Student: A tyrosine sits on a helix at this site, near a strand bearing four consecutive arginines. The target is a PadR family transcriptional regulator from Actinomycetota, and the design is a 92-residue minibinder.

Target: MTEQALYILASLARAECHGYGISRDAEELSGGRVRLTAGTLYGALNRLTADGLVEPAGEREVQGRRRRYYRITAAGSAALAEEVERLRSTAAVLGARVRTAPA

Starting binder: SLNFKEILKVIKKYEKEKAKILKNGKNEEDLDKLDDEFFIDLLQVFFKNGNDSFKLAFKIAPDVLGQDIDDLDAYDLYYDMYKRSKKKFEAQ

This is the structural model for those sequences.
Amino acid sequence: MTEQALYILASLARAECHGYGISRDAEELSGGRVRLTAGTLYGALNRLTADGLVEPAGEREVQGRRRRYYRITAAGSAALAEEVERLRSTAAVLGARVRTAPA
Amino acid sequence: SLNFKEILKVIKKYEKEKAKILKNGKNEEDLDKLDDEFFIDLLQVFFKNGNDSFKLAFKIAPDVLGQDIDDLDAYDLYYDMYKRSKKKFEAQ
């Protein structure tokens, strides 16, 4: 799973959201490391939707323009949980090596 | 007037690179990056010529990229790209 996909799913796990809101939340959650631009956000959302991890959650009109909302699916929640466990396990293994490395 | 020749050059470059990516198979992330690079290239043309670079780039880019001009999230995302690019252009 890409880091972009990870933070999109993490954002949507809290609440359904529109694309720009997802981008802002991903940047905040990643401490500025993940910055989703127009091309990368829509590309990642399209792939996550095609894989069944995300789905459309309706539209709202704002100031004559549209905001499209997305939500995480049950499969997306499961994929997120698996990735979080993988990262936790990796951090535990590597953390042991940092503690034993020369200072 | 607008630098129509430079705009056409940016569009032709984008179309050529897109065709190369599609011909070489599945490089969906490369397409995403190319779309972003296209918008930044438009901004640079308009910024270099003293134009309102965001307003003009956002009139052209959605038609070329096949995006909905009425999508507020697209507007906000491209505006953020403009703000970051403007800072970079001004630092040169």
């Amino acid at each position: 799973m890409t880091e972009q996909a990870l933070y999109i799913l993490a954002s949507l796990a809290r609440a359904e959201c529109h694309g720009y809101g997802i981008s802002r939340d991903a940047e905040e959650l990643s401490g500025g490391r993940v910055r989703l631009t127009a091309g990368t956000l829509y590309g990642a959302l399209n792939r996550l939707t095609a894989d069944g991890l995300v789905e459309p959650a309706g539209e709202r009109e704002v100031q004559g323009r549209r905001r499209r909302y997305y939500r995480i699916t049950a499969a997306g929640s499961a994929a997120l949980a698996e990735e979080v466990e993988r990262l936790r396990s990796t951090a535990a293994v590597l953390g042991a090596r940092v503690r034993t490395a020369p200072a | 007037s607008l630098n129509f020749k430079e705009i056409l050059k940016v569009i032709k470059k984008y179309e050529k690179e897109k065709a190369k990516i599609l011909k070489n198979g599945k490089n969906e992330e490369d397409l995403d990056k190319l779309d972003d690079e296209f918008f930044i290239d438009l901004l640079q043309v308009f910024f270099k010529n003293g134009n309102d670079s965001f307003k003009l780039a956002f009139k052209i880019a959605p038609d070329v990229l096949g995006q909905d001009i009425d999508d507020l999230d697209a507007y906000d995302l491209y505006y953020d790209m403009y703000k970051r690019s403007k800072k970079k252009f001004e630092a040169q």

How do they meet?

Tutor: The binder's second helix lies against target Gly39 and Thr40. Its fourth helix and the preceding loop meet that tyrosine, Tyr42, along with target Tyr20 and Arg65 to Arg68. None of these binders has been made or tested, so structures and outcomes alike are predictions. Each round mutates the baseline, the best binder so far.

Student: Do glutamate in place of Leu72, lysine in place of Ala74 and alanine in place of Asp76 gain or lose affinity?

Tutor: Neither; predicted affinity is conserved, and the baseline stays. Position 76 loses its salt bridge to target Arg67, while Glu72 forms one with target Arg65, perhaps compensating. Lys74 still rests against target Tyr42, without the backbone hydrogen bond.

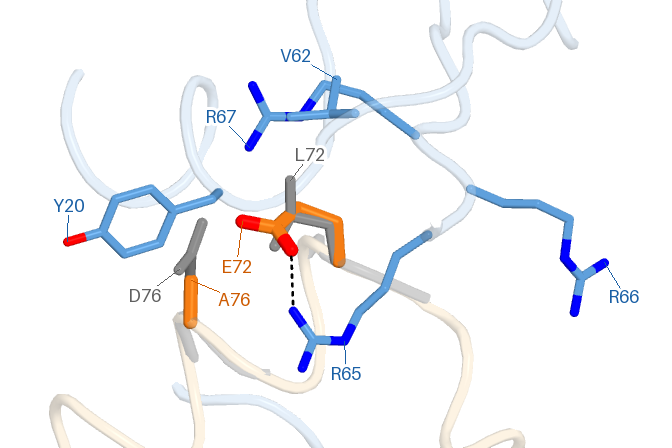
Glutamate in place of Leu72 and alanine in place of Asp76 near target Tyr20, Arg65 and Arg67, with old side chains gray, new ones orange and target residues blue. The close-ups each come from a single predicted structure, whose polar contacts are dashed; the text counts only contacts that most of the models share.

Student: Are aspartate in place of Leu72, glutamate in place of Asp76 and lysine in place of Arg84 beneficial, detrimental or neutral?

Tutor: Detrimental, by prediction. Position 72 stops touching target Val62 and Arg67, and position 84 loses its salt bridge to target Glu27. Glu76 adds a bridge to target Arg65, apparently too little to compensate.

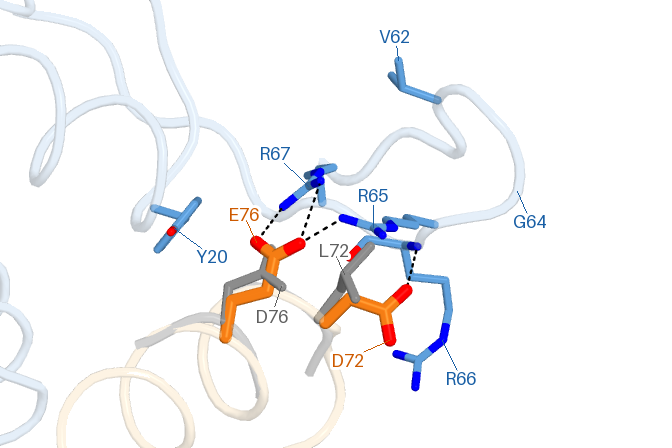
Aspartate in place of Leu72 and glutamate in place of Asp76, near target Val62, Arg65 and Arg67.

Student: Does binding get worse or better with arginine in place of Asp70 and glycine in place of Leu72?

Tutor: Better, the predictions say, and this becomes the baseline. Gly72 keeps the backbone pairing with target Arg66 but loses leucine's packing, while Arg70 gives up its own pairing and brings positive charge near target Arg68. Binder Asp71 and Asp73 gain some packing, but the contacts don't readily explain the improvement.

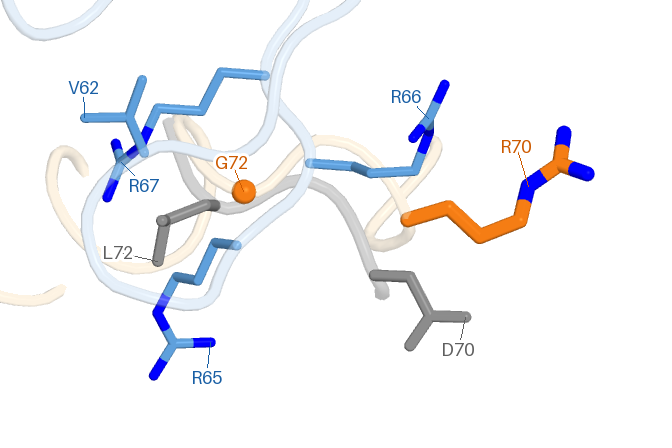
Glycine in place of Leu72 and arginine in place of Asp70, near target Arg65 to Arg67.

Student: Do histidine in place of Glu28, leucine in place of Glu29 and glutamine in place of Asp71 make a stronger binder?

Tutor: No, it is predicted to be far weaker, with no reliable bound arrangement. In the baseline, Glu28 forms a salt bridge with target Arg47 and Asp71 hydrogen-bonds to target Tyr42. Removing three acids facing an arginine-rich surface may be the cost.

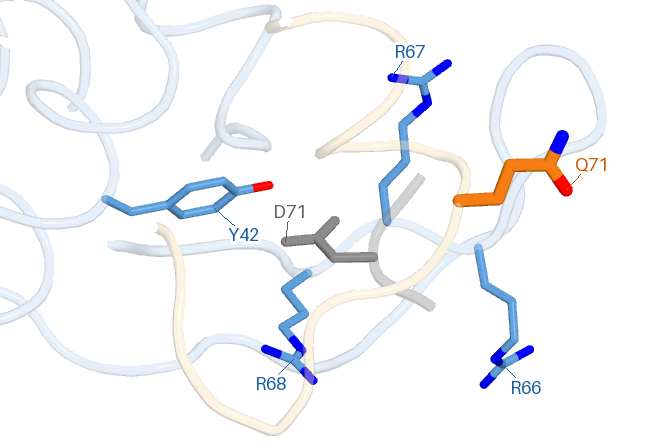
Glutamine in place of Asp71, overlaid on the baseline pose near target Tyr42 and Arg68.

Student: Is binding worse with serine in place of Glu28, glutamate in place of Gln67 and aspartate in place of Gly72?

Tutor: Yes, worse as modelled. Ser28 offers target Arg47 a hydrogen bond instead of a salt bridge, and Glu67 finds no lasting partner. Asp72 gains packing against target Arg65, but binder Asp68 loses its bridge to target Arg68.

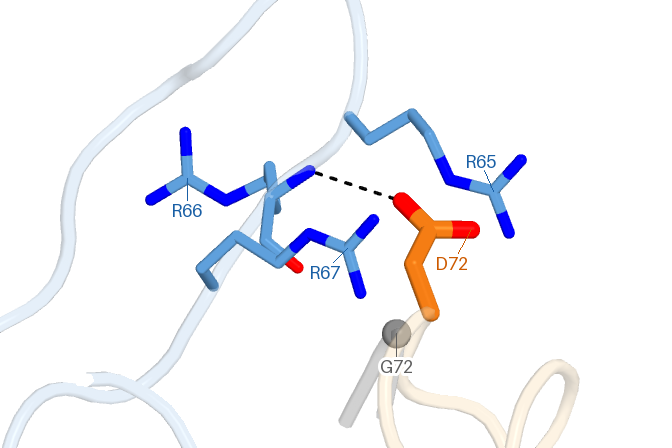
Aspartate in place of Gly72, beside target Arg65 and Arg66.

Student: Is affinity gained or lost with serine in place of Glu28, proline in place of Ile69 and leucine in place of Asp76?

Tutor: Neither; computed affinity holds. Positions 28 and 76 lose salt bridges to target Arg47 and Arg67, though Leu76 still lies against target Tyr20. New backbone hydrogen bonds from binder Pro69 and Arg70 to the target strand may offset that.

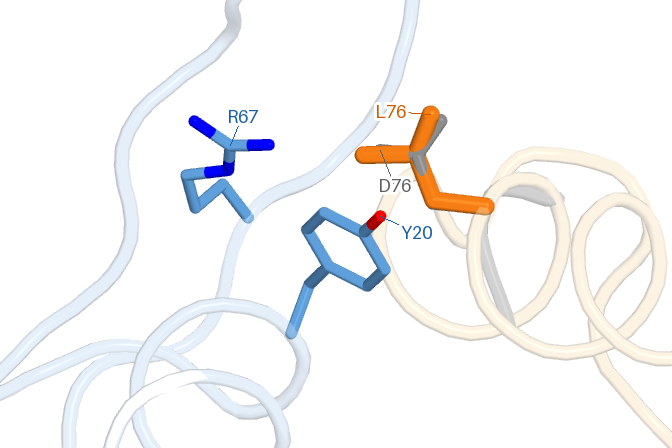
Leucine in place of Asp76, beside target Tyr20 and Arg67.

Student: Which label fits threonine in place of Asp32, alanine in place of Tyr75 and phenylalanine in place of Met81: beneficial, detrimental or neutral?

Tutor: Strongly detrimental in the prediction, which yields no trustworthy complex. In the baseline, Asp32 pairs with target Arg47, Tyr75 touches target Arg65, and Met81 touches target Thr37 and Ala38. Losing the charge pair is a plausible cause, but it isn't isolated.

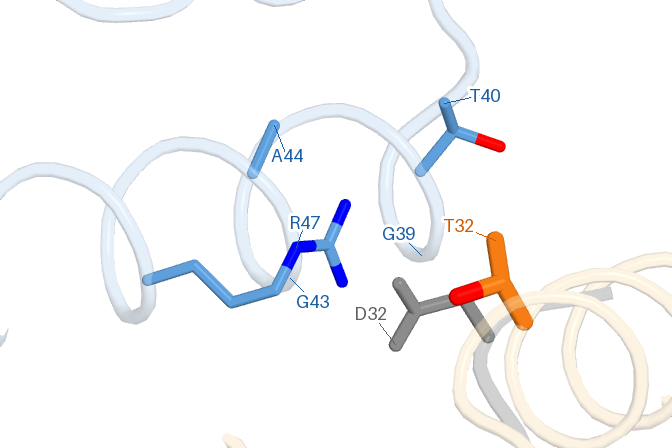
Threonine in place of Asp32, with target Gly39, Thr40 and Arg47.

Student: Is binding worse or better with methionine in place of Pro62, aspartate in place of Gly72 and serine in place of Met81?

Tutor: It is expected to be better, and all three enter the baseline. Asp72 keeps the backbone pairing with target Arg66, adds another hydrogen bond there and leans on target Arg65. Position 62 still has no stable target contact, and Ser81 sheds most of methionine's packing. Asp72 also appears in earlier losing variants, so its company seems to matter.

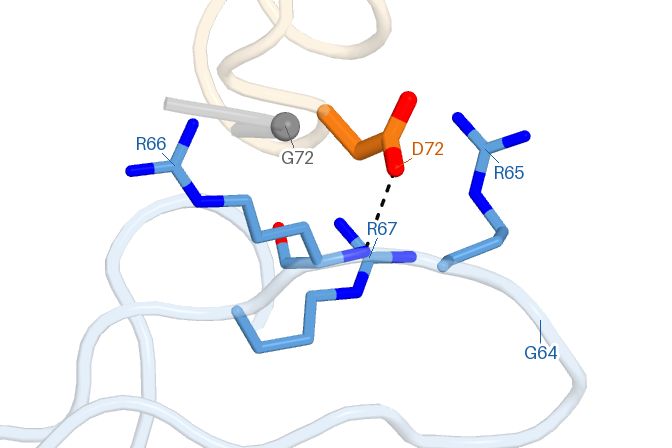
Aspartate in place of Gly72, alongside target Gly64 to Arg67.

Student: Is the binder stronger with proline in place of Asp32 and tyrosine in place of Asp71?

Tutor: No, much weaker as computed. Their salt bridges to target Arg47 and Arg68 disappear, the binder shifts, and its Asp36 loses hydrogen bonds to target Thr37, Gly39 and Thr40. Proline, lacking a backbone amide hydrogen, may also disturb the second helix.

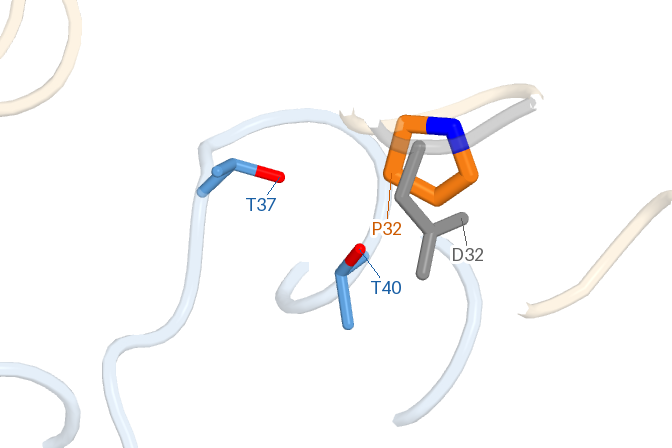
Proline in place of Asp32 near target Thr37 and Thr40, with the old binder overlaid on the new pose.

Student: Is it worse with serine in place of Glu28, isoleucine in place of Asp35 and tyrosine in place of Ala74?

Tutor: No, predicted binding is better, and these mutations carry forward. Ile35 settles against target Gly39, which aspartate only grazes; glycine leaves room for a nonpolar neighbor. Tyr74 trades a backbone hydrogen bond to target Tyr42 for packing against it. Together these may outweigh position 28's lost bridge to target Arg47.

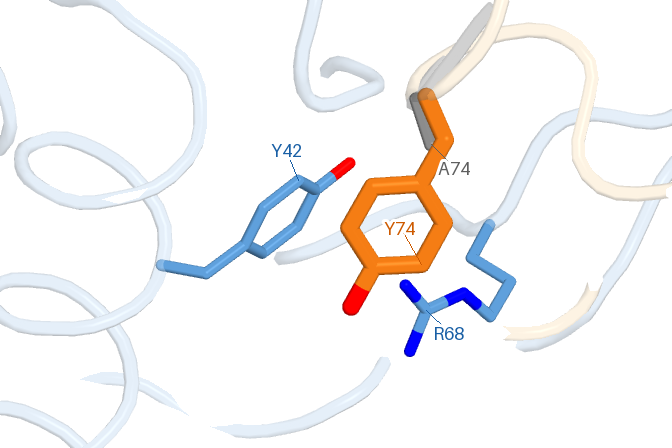
Tyrosine in place of Ala74, beside target Tyr42 and Arg68.

Student: Does affinity rise or fall with methionine in place of Arg70 and arginine in place of Leu77?

Tutor: Predicted affinity falls sharply, and no dependable pose emerges. Arg70 merely sits near target Arg66, whereas Leu77 nestles among target Tyr20, Ala38, Leu41 and Tyr42. A long, charged side chain probably suits that largely nonpolar pocket poorly.

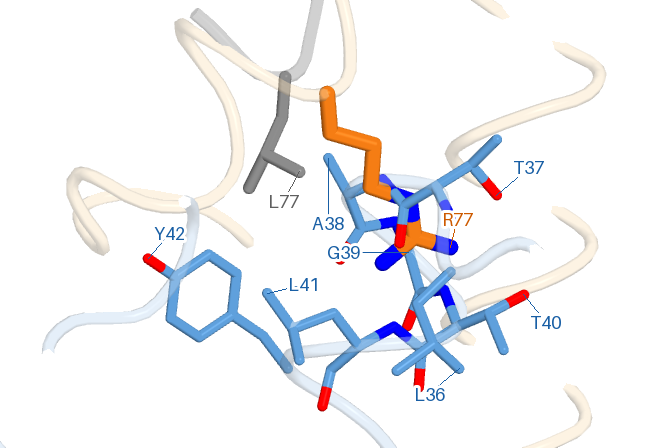
Arginine in place of Leu77, overlaid on the baseline pose near target Ala38, Leu41 and Tyr42.

Student: How would you label arginine in place of Ser28, tyrosine in place of Asp68 and glutamine in place of Asp72?

Tutor: Highly detrimental, as modelled. Positions 68 and 72 lose salt bridges to target Arg66 and Arg65. Arg28 lies against target Gly39 and Tyr42, while binder Asp32 loses its bridge to target Arg47. A more positive binder may match this surface less well.

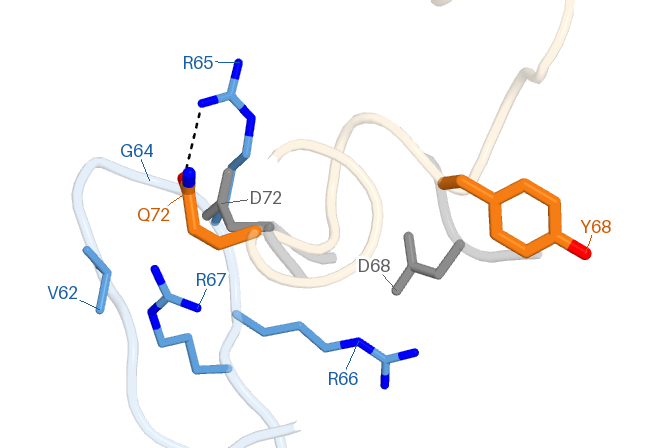
Glutamine in place of Asp72 and tyrosine in place of Asp68, near target Arg65 to Arg67.

Student: Do serine in place of Asp72 and lysine in place of Arg84 worsen or improve binding?

Tutor: Most likely neither, by prediction. Ser72 replaces the salt bridge to target Arg65 with a hydrogen bond and keeps the backbone pairing with target Arg66, which may suffice. Lys84, like arginine, leaves positive charge near target Arg35.

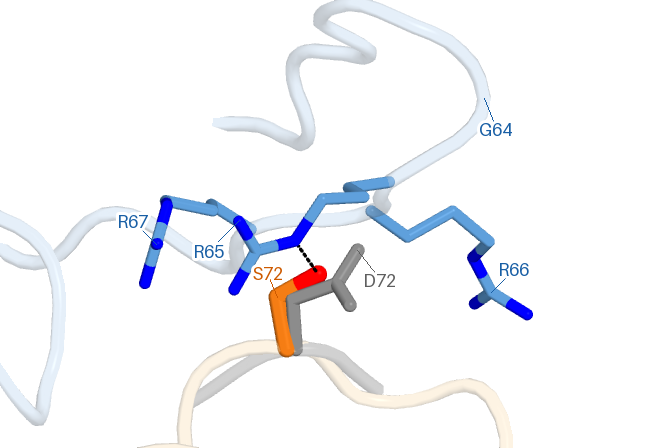
Serine in place of Asp72, beside target Arg65 to Arg67.

Student: Do lysine in place of Glu29, lysine in place of Asp32 and aspartate in place of Arg70 strengthen binding?

Tutor: No, it is expected to be far weaker. Lys32 touches target Gly39 and Gly43 but cannot replace aspartate's bridge to target Arg47, and may be repelled. Neither Lys29 nor Asp70 holds a consistent target contact.

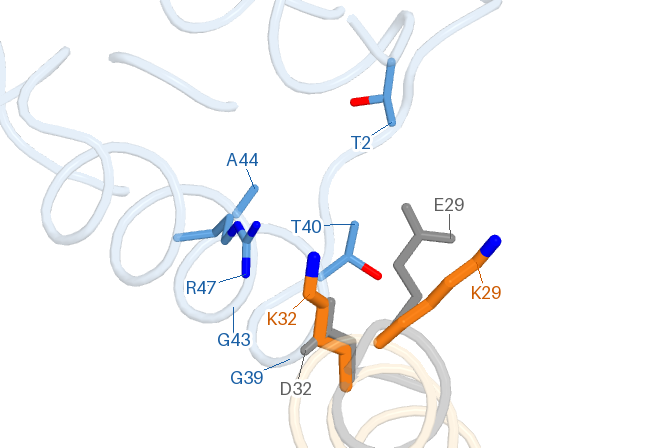
Lysines in place of Asp32 and Glu29, with target Gly39, Gly43 and Arg47.

Student: Is binding worse with glutamine in place of Glu29, tryptophan in place of Asp73 and glutamine in place of Tyr74?

Tutor: Yes, far worse as computed. Asp73 hydrogen-bonds to target His18 and the backbone of target Tyr20 and Arg68, and bridges to target Arg67. Tryptophan substitutes packing alone, probably a poor exchange. Gln74 only brushes target Tyr42, and position 29 stays peripheral.

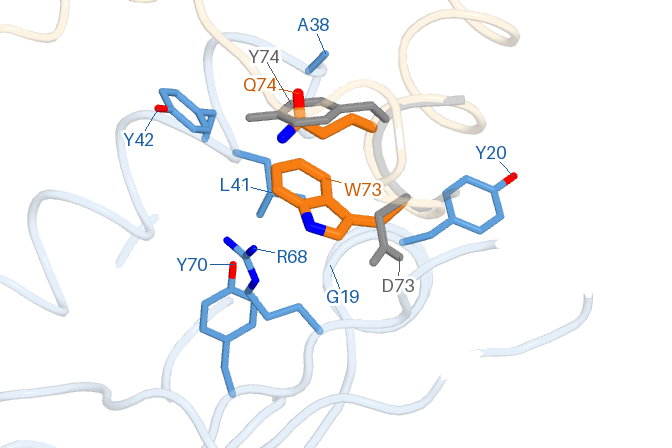
Tryptophan in place of Asp73 and glutamine in place of Tyr74, near target Gly19, Tyr20 and Tyr42.

Student: Do glutamates in place of Tyr74 and Asp76 gain or lose affinity?

Tutor: They lose a great deal of predicted affinity, which the contacts don't clearly explain. Glu74 still meets target Tyr42, and Glu76 keeps the bridges to target Arg65 and Arg67. The damage may be indirect, since binder Ile35 leaves target Gly39 and binder Asp72 loses its bridge to target Arg65.

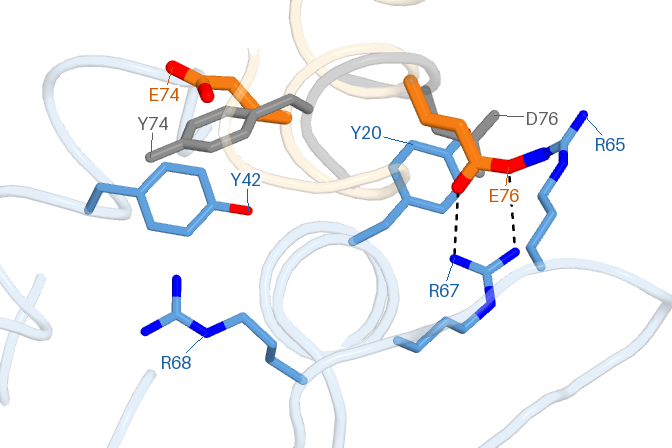
Glutamates in place of Asp76 and Tyr74, near target Tyr20, Tyr42, Arg65 and Arg67.

Student: Are leucine in place of Asp72 and alanine in place of Tyr74 beneficial, detrimental or neutral?

Tutor: Neutral in the prediction, so the baseline stands. Both restore starting residues. Leu72 loses the bridge to target Arg65 but lies against target Arg65 and Arg67 with its backbone pairing intact. Ala74 swaps packing on target Tyr42 for a backbone hydrogen bond, so tyrosine seems dispensable in this combination.

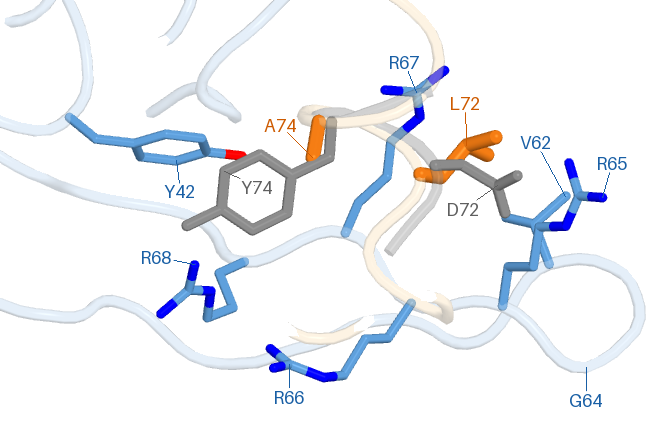
Leucine in place of Asp72 and alanine in place of Tyr74, near target Tyr42 and Arg65 to Arg68.

Student: Which design comes out best overall?

Tutor: The one carrying Ser28, Ile35, Met62, Arg70, Asp72, Tyr74 and Ser81. It is predicted to bind far better than the start, with a confidently modelled interface.

Final binder: SLNFKEILKVIKKYEKEKAKILKNGKNSEDLDKLIDEFFIDLLQVFFKNGNDSFKLAFKIAMDVLGQDIRDDDYYDLYYDSYKRSKKKFEAQ

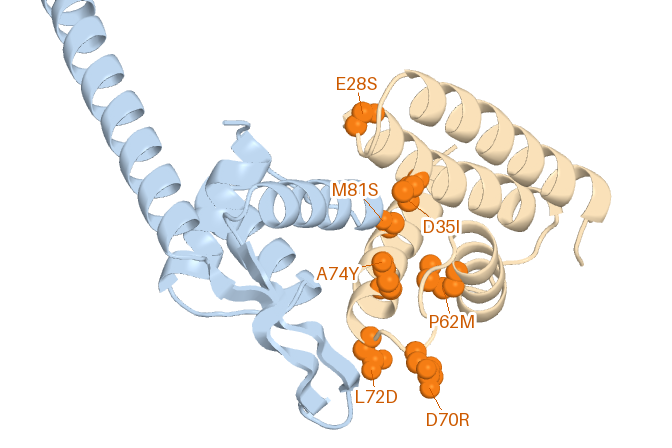
The final complex, with the target pale blue, the binder pale orange and side chains that differ from the start as orange spheres.

Student: What does this target want from a binder?

Tutor: The predictions favor well-placed acids around a nonpolar center, though mutations come in groups, so individual roles are inferred. On the second helix, they favor Asp32 pairing with target Arg47, Asp36 hydrogen-bonding around target Thr37 to Thr40, and Ile35 covering target Gly39. On the fourth, they favor Asp73 in its polar network with target His18 and Arg67, Leu77 between target Tyr20 and Tyr42, and Asp80 meeting target Tyr20 and Arg24. The binder's loop acids Asp68 and Asp71 complement target Arg66 and Arg68.

Binder position 72 accepts several side chains while its backbone pairs with target Arg66. Position 74 can be tyrosine or alanine, and position 76 can lose its charge in some combinations, although both variants with glutamate there fare worse. The changes to avoid are those seen in the largest predicted losses: replacing binder Asp32, stripping the loop acids, putting bulk at 73, putting charge at 77, or combining glutamates at 74 and 76.